# Fitting a nanobody to a helix and a strand edge

The chemical problem at this site is that greasy and charged groups sit side by side. On the target, a Type I restriction enzyme R protein N-terminal domain-containing protein from Bacteroidota, a helical surface and a neighbouring strand mix aromatic rings with glutamates and other polar residues. A binder has to cover the rings without leaving the polar groups short of water or partners. All structures and binding outcomes here are computed, with nothing measured in the lab.

Target sequence: MFSPTPLNLPPFKARISKKNNAIYIFDELRKKELVLTPEEWVRQHWINYLSMIKNYPKALMNIEGGLRLNSLQRRSDLLIYNSKGHKIVLAEFKAPHVKITQKVFEQIANYNSVHRIPYLLVSNGINHYYCKVDFDRESYEFIEEIPAYEEIG

Starting nanobody: QVQLQESGGGLVQAGGSLRLTCALSERISDDDSLGWFRQPPGKEREFVASLSGSGDDTHYTDSVKGRFTISRDNAENTLYLQMNSLKTEDTAVYYCAALLFNFGRYSYFRRYWGQGTQVTVSS

Backbone model:
Amino acid sequence: MFSPTPLNLPPFKARISKKNNAIYIFDELRKKELVLTPEEWVRQHWINYLSMIKNYPKALMNIEGGLRLNSLQRRSDLLIYNSKGHKIVLAEFKAPHVKITQKVFEQIANYNSVHRIPYLLVSNGINHYYCKVDFDRESYEFIEEIPAYEEIG
Amino acid sequence: QVQLQESGGGLVQAGGSLRLTCALSERISDDDSLGWFRQPPGKEREFVASLSGSGDDTHYTDSVKGRFTISRDNAENTLYLQMNSLKTEDTAVYYCAALLFNFGRYSYFRRYWGQGTQVTVSS
Repeated sequence: MFSPTPLNLPPFKARISKKNNAIYIFDELRKKELVLTPEEWVRQHWINYLSMIKNYPKALMNIEGGLRLNSLQRRSDLLIYNSKGHKIVLAEFKAPHVKITQKVFEQIANYNSVHRIPYLLVSNGINHYYCKVDFDRESYEFIEEIPAYEEIG
Repeated sequence: QVQLQESGGGLVQAGGSLRLTCALSERISDDDSLGWFRQPPGKEREFVASLSGSGDDTHYTDSVKGRFTISRDNAENTLYLQMNSLKTEDTAVYYCAALLFNFGRYSYFRRYWGQGTQVTVSS
């Protein structure tokens, strides 16, 4: 039986199922079951927190898969848009045992030099980091929480 | 604030070599990152190579792996890019870059760029 790592995030009632010796979690964004991995556990907690606590509309959230810096680690990124179609939050999620190091922020900064997303969220479900971007200086200021959608949408 | 000054660019025939040099105005910490980016004609700036401030961790984009080597000289506060077996596709403006982390009353990290140096690879 899968026994997920407790996270530093509010719990939510995840839709969990078991089939073919694998545990699945229902992803409300893509309307399908995904294999439950430690990273997916973190991502689904954040989707719930952002939508239920910070009021980000689920319809404006987009999960992207792929490499961030060419042959670097493949992973799914979460992008959040405002109603005008601008990208406002870029989120990167890691499994809880993965330490968040300066390397992650370098990868994000390289991606963001082209995409110019004003807020960044990096989390392994235990430690959470938030940045507000000053594009003129290419400066990423650490802030204490992700703003609610009403503040930045 | 750190300033970055590139040199060593120029015109070279395919198959040739160049070494780019980047002088940094300040020492960086082990937690910072140094790197090279390039902007080919008519394209977006793209990652080439990076080196951690400690010197222990390097990374290269696939198209340059095995041909380019990033290195530094901490005593001279200098970053290098040795470019061998150059191809016409390597023609670009090359930028030295630093990503510096500041942890204090206000924590932030910031990207700094040099002015760029032109590398042109002729066939």

Numbering runs sequentially along each chain, without an antibody scheme. Residues belong to the nanobody unless marked as the target's.

## CDR3 across the aromatic patch

In the starting design, CDR3 lies along the target strand, with the backbones of Ser107, Phe109 and Arg111 hydrogen-bonded to those of target Phe142, Tyr140 and Glu138. Each mutant is made from the incumbent, the best design so far, and compared with it.

The first mutant, Ser107→Val with Phe109→Tyr, is predicted to bind far more weakly. Ser107 rests against target Phe142, while Phe109 nestles among target Phe105, Cys131, Tyr140 and Phe142. The mutant has no reliable placement, so its contacts are unknown. Burying tyrosine's hydroxyl could be costly, but the branched valine may also contribute. The starting design stays.

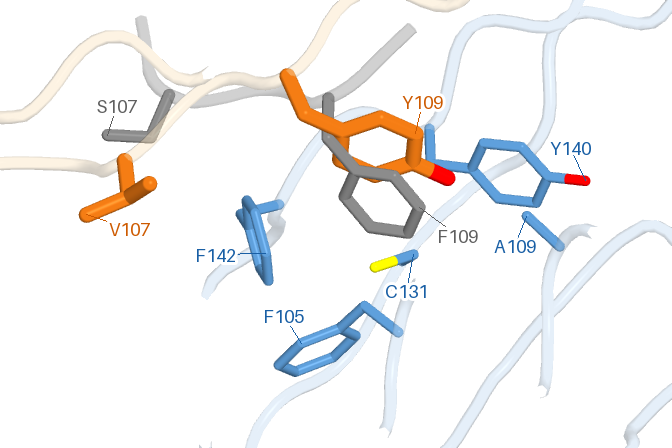
Phe109→Tyr and Ser107→Val laid onto the earlier pose, with old side chains gray, new ones orange, and target residues including Phe105, Tyr140 and Phe142 blue. The close-ups each come from a single predicted structure, whose polar contacts are dashed; the text goes by what most predictions agree on, which may be fewer bonds.

Ser29→Asn in CDR1 with Phe101→Trp in CDR3 is predicted to bind more tightly. Position 29 makes no lasting target contact either way. Trp101 keeps phenylalanine's contacts with target Gln102 and Phe105 and also reaches target Phe142. Elsewhere, framework Glu44 meets target Val114, and Phe109 leaves target Cys131. A larger ring spanning helix and strand is a plausible explanation, though this pair does not isolate it. Both substitutions are carried forward.

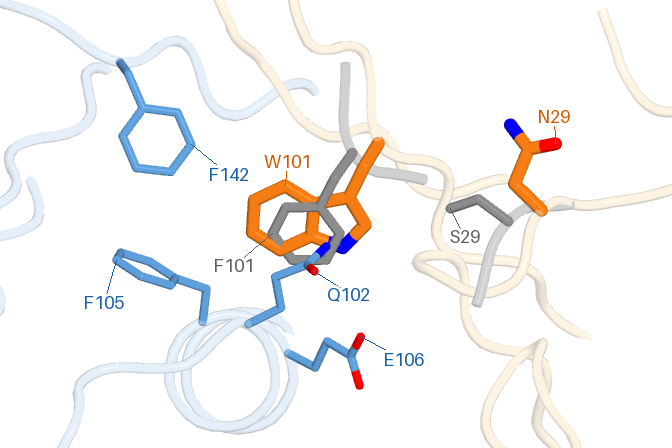
Phe101→Trp and Ser29→Asn, with target Gln102, Phe105, Glu106 and Phe142.

## The polar helix face and its neighbours

Two CDR3 substitutions, Leu99→Asp and Phe103→Tyr, give tighter predicted binding and join the incumbent. Phe103 only grazes target Gln102, whereas Tyr103 hydrogen-bonds to it. Asp99 lies against target Glu106 as leucine did, but brings two negative charges together, so it may be a cost that the tyrosine outweighs. His59 gains contact with target Lys103, Trp101 and Phe109 both meet target Glu106, and Phe109 loses target Phe142. Neither substitution can take sole credit.

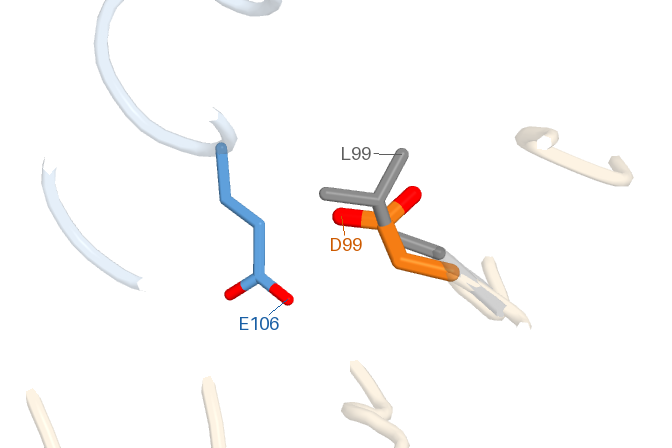
Leu99→Asp beside target Glu106.

With Ser33→Thr in CDR1 and Asp57→Asn in CDR2, the nanobody is predicted to bind far more weakly, and both are dropped. In the incumbent, Ser33 hydrogen-bonds to target Glu106 and Asp57 lightly brushes target Lys103. No trustworthy complex emerges for the mutant. An added methyl might crowd the hydrogen bond, or neutralising the aspartate might remove an attraction to the lysine.

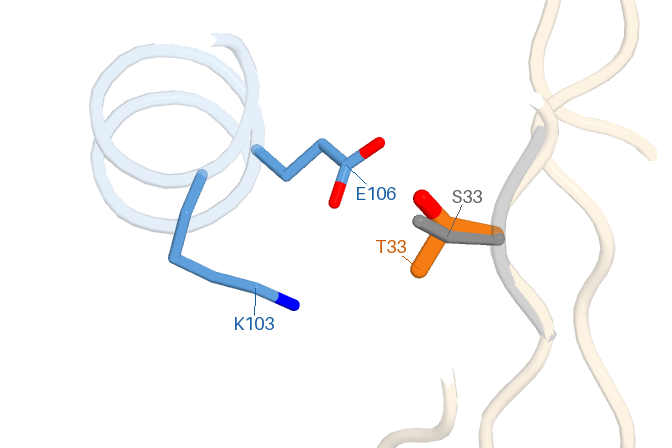
Ser33→Thr superimposed on the earlier pose, with target Lys103 and Glu106.

Asp57→Glu with Phe109→Asn is also predicted to bind much more weakly, and is discarded. Glutamate preserves the charge near target Lys103, but asparagine removes the ring that sits against target Phe105, Glu106, Ala109 and Tyr140. A small amide seems a poor fit for that largely nonpolar space, although the mutant's placement is too uncertain to confirm this.

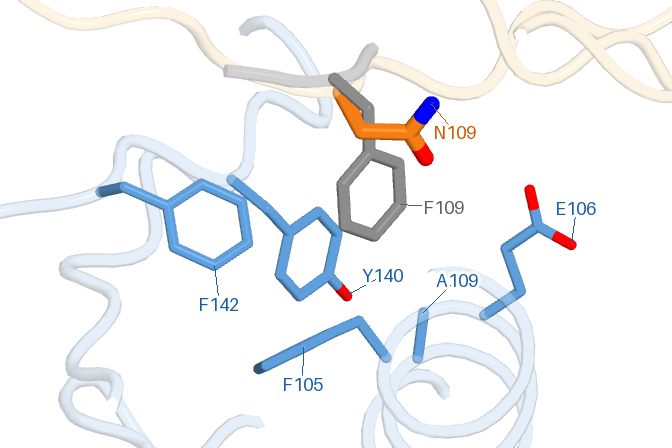
Phe109→Asn laid onto the earlier pose, among target Phe105, Glu106, Ala109, Tyr140 and Phe142.

Predicted binding falls sharply with Tyr103→Arg and Arg111→Phe in CDR3, so the incumbent holds. Tyr103 supplies a hydrogen bond to target Gln102. Arg111, besides pairing with the strand, hydrogen-bonds to target Asn110 and the backbone of target Glu106. Phenylalanine's side chain cannot donate such bonds, which may help explain why this mutant finds no convincing position.

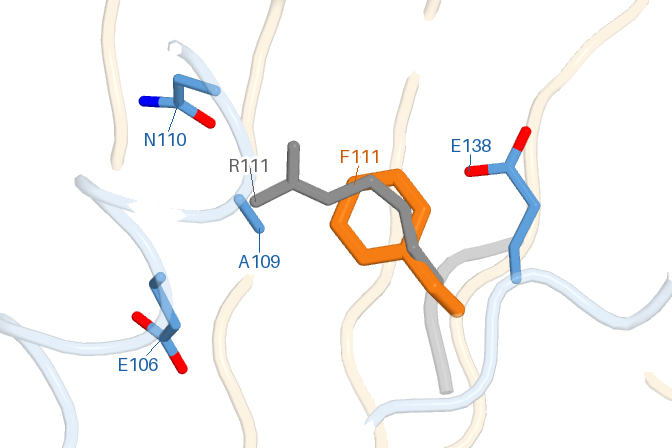
Arg111→Phe overlaid on the earlier pose, with target Glu106, Ala109, Asn110 and Glu138.

The CDR2 pair Ser50→Gln and His59→Tyr is predicted to bind far more weakly. Ser50 only skims target Lys103, while Gln50 hydrogen-bonds to target Asn110. Tyr59 keeps histidine's contact with target Lys103, adds a hydrogen bond to it and reaches target Gln107. Framework Trp113 also settles against target Glu138. However, Trp101 loses target Phe105, and Asp99 and Phe109 lose target Glu106. The new polar bonds may come at the expense of CDR3's fit. Neither substitution is kept.

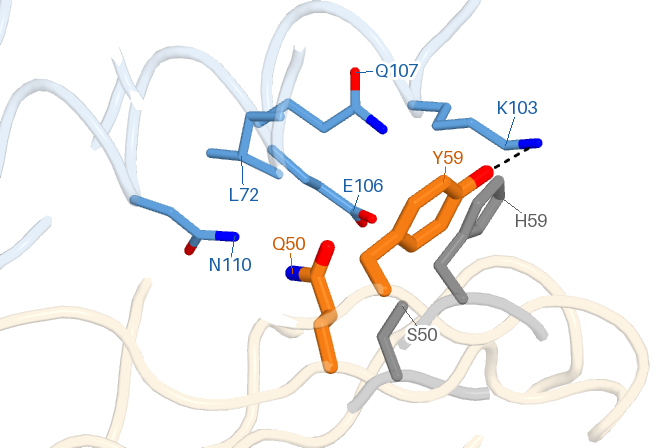
His59→Tyr and Ser50→Gln, with target Leu72, Lys103, Glu106, Gln107 and Asn110.

## Between helix and strand

Combining Asp99→Lys with Phe109→Pro makes predicted binding far weaker, and the mutant is rejected. Lysine might be expected to suit nearby target Glu106. Proline, though, removes both the aromatic ring and the backbone NH at a position that pairs with target Tyr140. With no dependable structure, any benefit from the charge reversal cannot be seen.

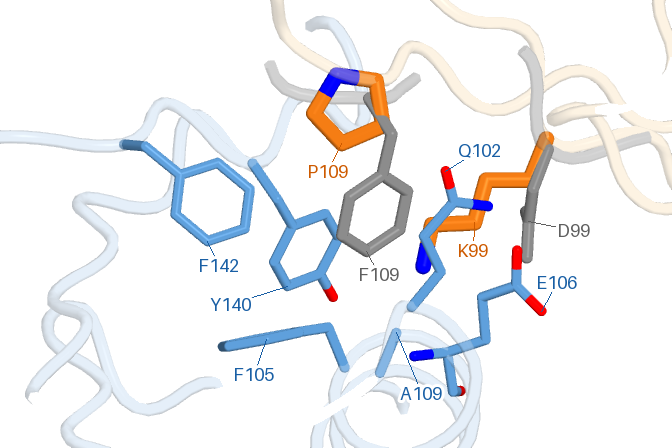
Phe109→Pro and Asp99→Lys laid onto the earlier pose, with target residues including Phe105, Glu106 and Tyr140.

The lone reversion Trp101→Phe is predicted to bind far more weakly, so tryptophan stays. In the incumbent it touches target Gln102, Phe105, Glu106 and Phe142 and hydrogen-bonds to that glutamate. Phenylalanine is smaller and lacks the indole NH, a likely reason this mutant cannot be placed reliably. The starting design does accommodate phenylalanine, so the dependence on tryptophan may have grown with the other substitutions.

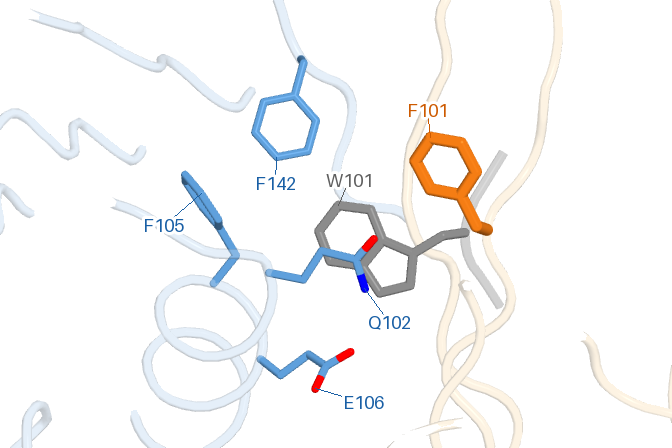
Trp101→Phe superimposed on the earlier pose, with target Gln102, Phe105, Glu106 and Phe142.

Asp99→Arg plus Arg111→Lys is predicted to bind much more weakly and is set aside. A positive residue again replaces the aspartate beside target Glu106, and again no clear binding mode results. Arg99 may be too bulky, or Lys111 may fail to reproduce arginine's hydrogen bonds to target Glu106 and Asn110. Lysine keeps the charge but lacks the broad, flat array of donors.

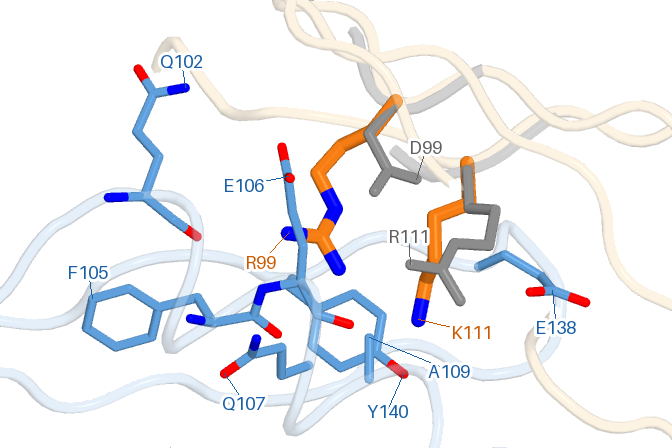
Arg111→Lys and Asp99→Arg overlaid on the earlier pose, with target residues including Glu106, Ala109 and Glu138.

For Asp31→Glu in CDR1 with Phe109→Pro, the prediction is far weaker binding, and the incumbent is unchanged. Asp31 bonds to target Gln102 through its backbone, which glutamate could in principle also do. The mutant's contacts are unresolved, but suspicion falls on proline, which cannot replace the ring against target Phe105 and may disrupt pairing with target Tyr140.

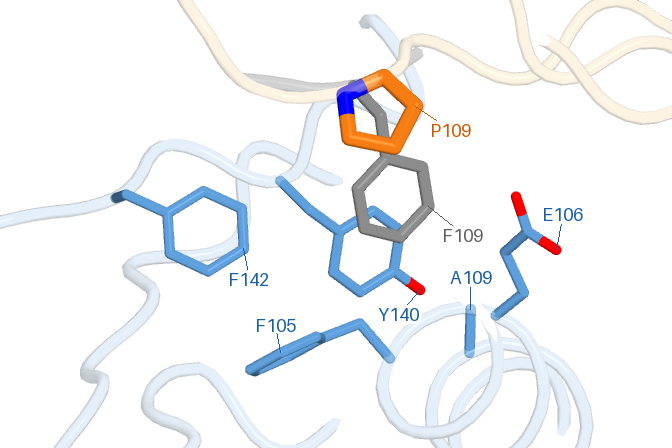
Phe109→Pro laid onto the earlier pose, with target Phe105, Glu106, Ala109, Tyr140 and Phe142.

## The strand edge and the rim

The CDR3 mutant with Ser107→Gly and Arg110→Val is predicted to bind far more weakly and is not retained. Ser107 pairs with target Phe142, and Arg110 lies against target Arg137 and Ser139 despite the like charges. The mutant sits differently on the target: Gly107 just brushes target Ile23, and Val110 has no consistent partner. Glycine's flexibility or the loss of arginine's long side chain may unsettle the strand pairing.

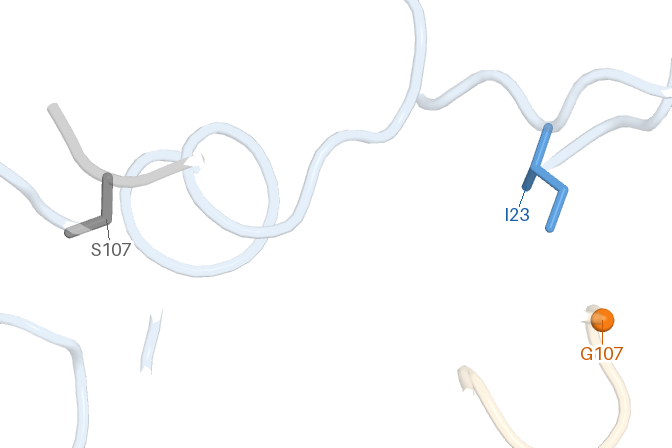
Ser107→Gly near target Ile23, with the old binder laid onto the new pose.

Asp31→Asn, alone in CDR1, is predicted to bind more tightly and becomes the incumbent. The backbone hydrogen bond to target Gln102 persists, while Tyr103 now rests against that glutamine and Arg110 regains a hydrogen bond to target Ser139. Position 31's own contacts do not explain the gain. Shedding a negative charge near a glutamate-rich site is one possibility.

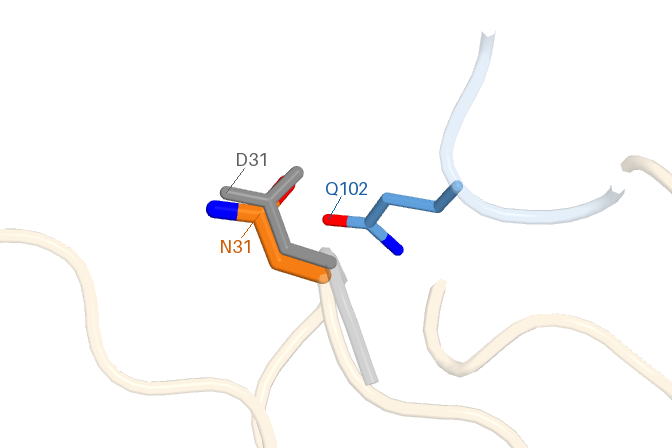
Asp31→Asn beside target Gln102.

Phe109→Ala together with Arg110→Thr weakens predicted binding greatly, and neither is adopted. Phe109 fills the space by target Phe105, Ala109 and Tyr140, and Arg110 touches and hydrogen-bonds to target Ser139. The shortened mutant has no credible placement. Alanine probably leaves a hollow, though threonine may add to the loss.

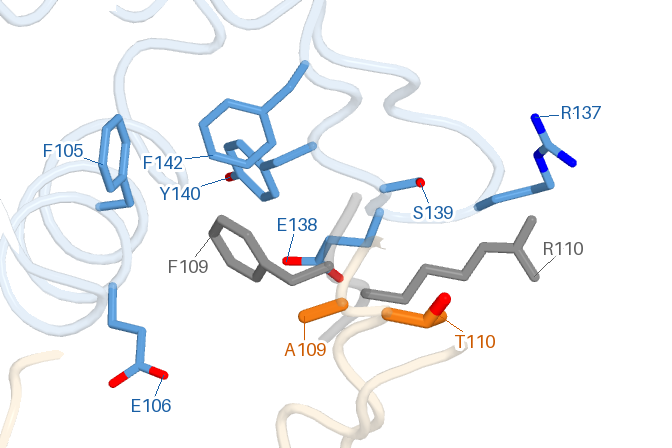
Phe109→Ala and Arg110→Thr overlaid on the earlier pose, with target residues including Phe105, Arg137, Ser139 and Tyr140.

Ser107→Pro leaves predicted binding about the same, so serine remains. Proline keeps both the backbone hydrogen bond and the close contact with target Phe142, although Arg110 loses its bond to target Ser139. Since proline has no backbone NH, position 107 presumably pairs through its carbonyl, and the serine hydroxyl appears dispensable.

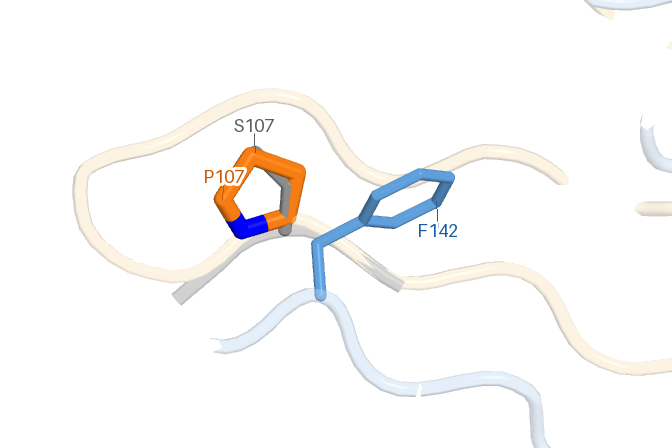
Ser107→Pro beside target Phe142.

A mutant carrying Ser33→Arg in CDR1 and Tyr108→Thr in CDR3 is predicted to bind far more weakly and is dropped. Ser33 hydrogen-bonds to target Glu106, and Tyr108 leans on target Glu141. The new arrangement is uncertain. Arginine may not fit where serine does, despite its complementary charge, and threonine would cover less of the strand.

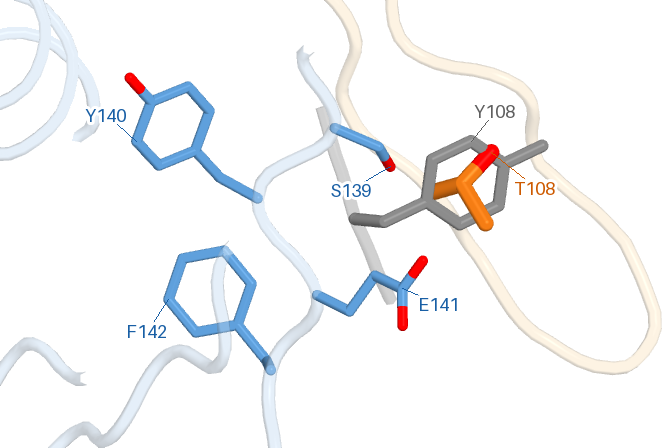
Tyr108→Thr laid onto the earlier pose, with target Ser139, Tyr140, Glu141 and Phe142.

Ser54→Thr in CDR2 is predicted to bind about as tightly as the incumbent, which stays. Neither side chain engages the target consistently, so the extra methyl probably has little to affect.

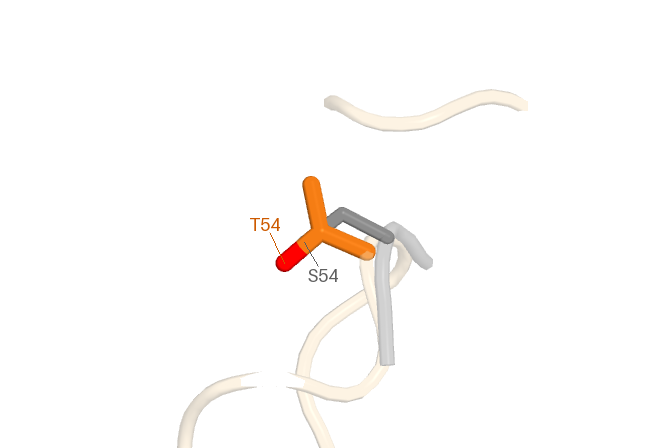
Ser54→Thr, with no target residue near enough to be drawn.

## The whole interface

The best design is the Asp31→Asn mutant, which also carries Ser29→Asn, Leu99→Asp, Phe101→Trp and Phe103→Tyr. It is predicted to bind far more tightly than the start, with a confidently modelled interface.

Final sequence: QVQLQESGGGLVQAGGSLRLTCALSERINDNDSLGWFRQPPGKEREFVASLSGSGDDTHYTDSVKGRFTISRDNAENTLYLQMNSLKTEDTAVYYCAADLWNYGRYSYFRRYWGQGTQVTVSS

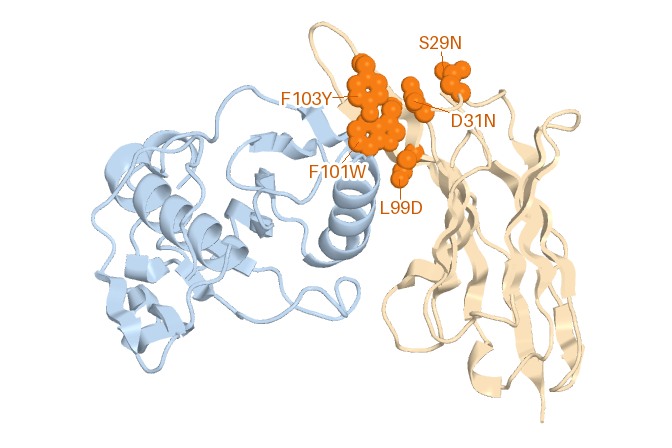
The final complex, with the target pale blue, the nanobody pale orange and side chains that differ from the start as orange spheres.

The predictions favor a CDR3 that pairs with the target strand through positions 107, 109 and 111 while placing aromatic rings around target Phe105. Tryptophan at 101 has direct support from a single substitution. Phenylalanine at 109 and arginine at 111 also look important, since every replacement fares badly, though always alongside another change.

Along the helix, the favored design offers polar partners: a small Ser33 for target Glu106, Tyr103 for target Gln102, and Asp57 and His59 for target Lys103. Neutral asparagine is preferred to aspartate at 31, while 54 tolerates threonine and 107 tolerates proline.

The predictions argue against small, polar or proline residues at 109, extra bulk at 33, and enlarging CDR2 side chains at the expense of CDR3's contacts. They also caution against designing by charge alone, because none of the mutants that remove the like-charge pairs at 99 or 110 improves predicted binding.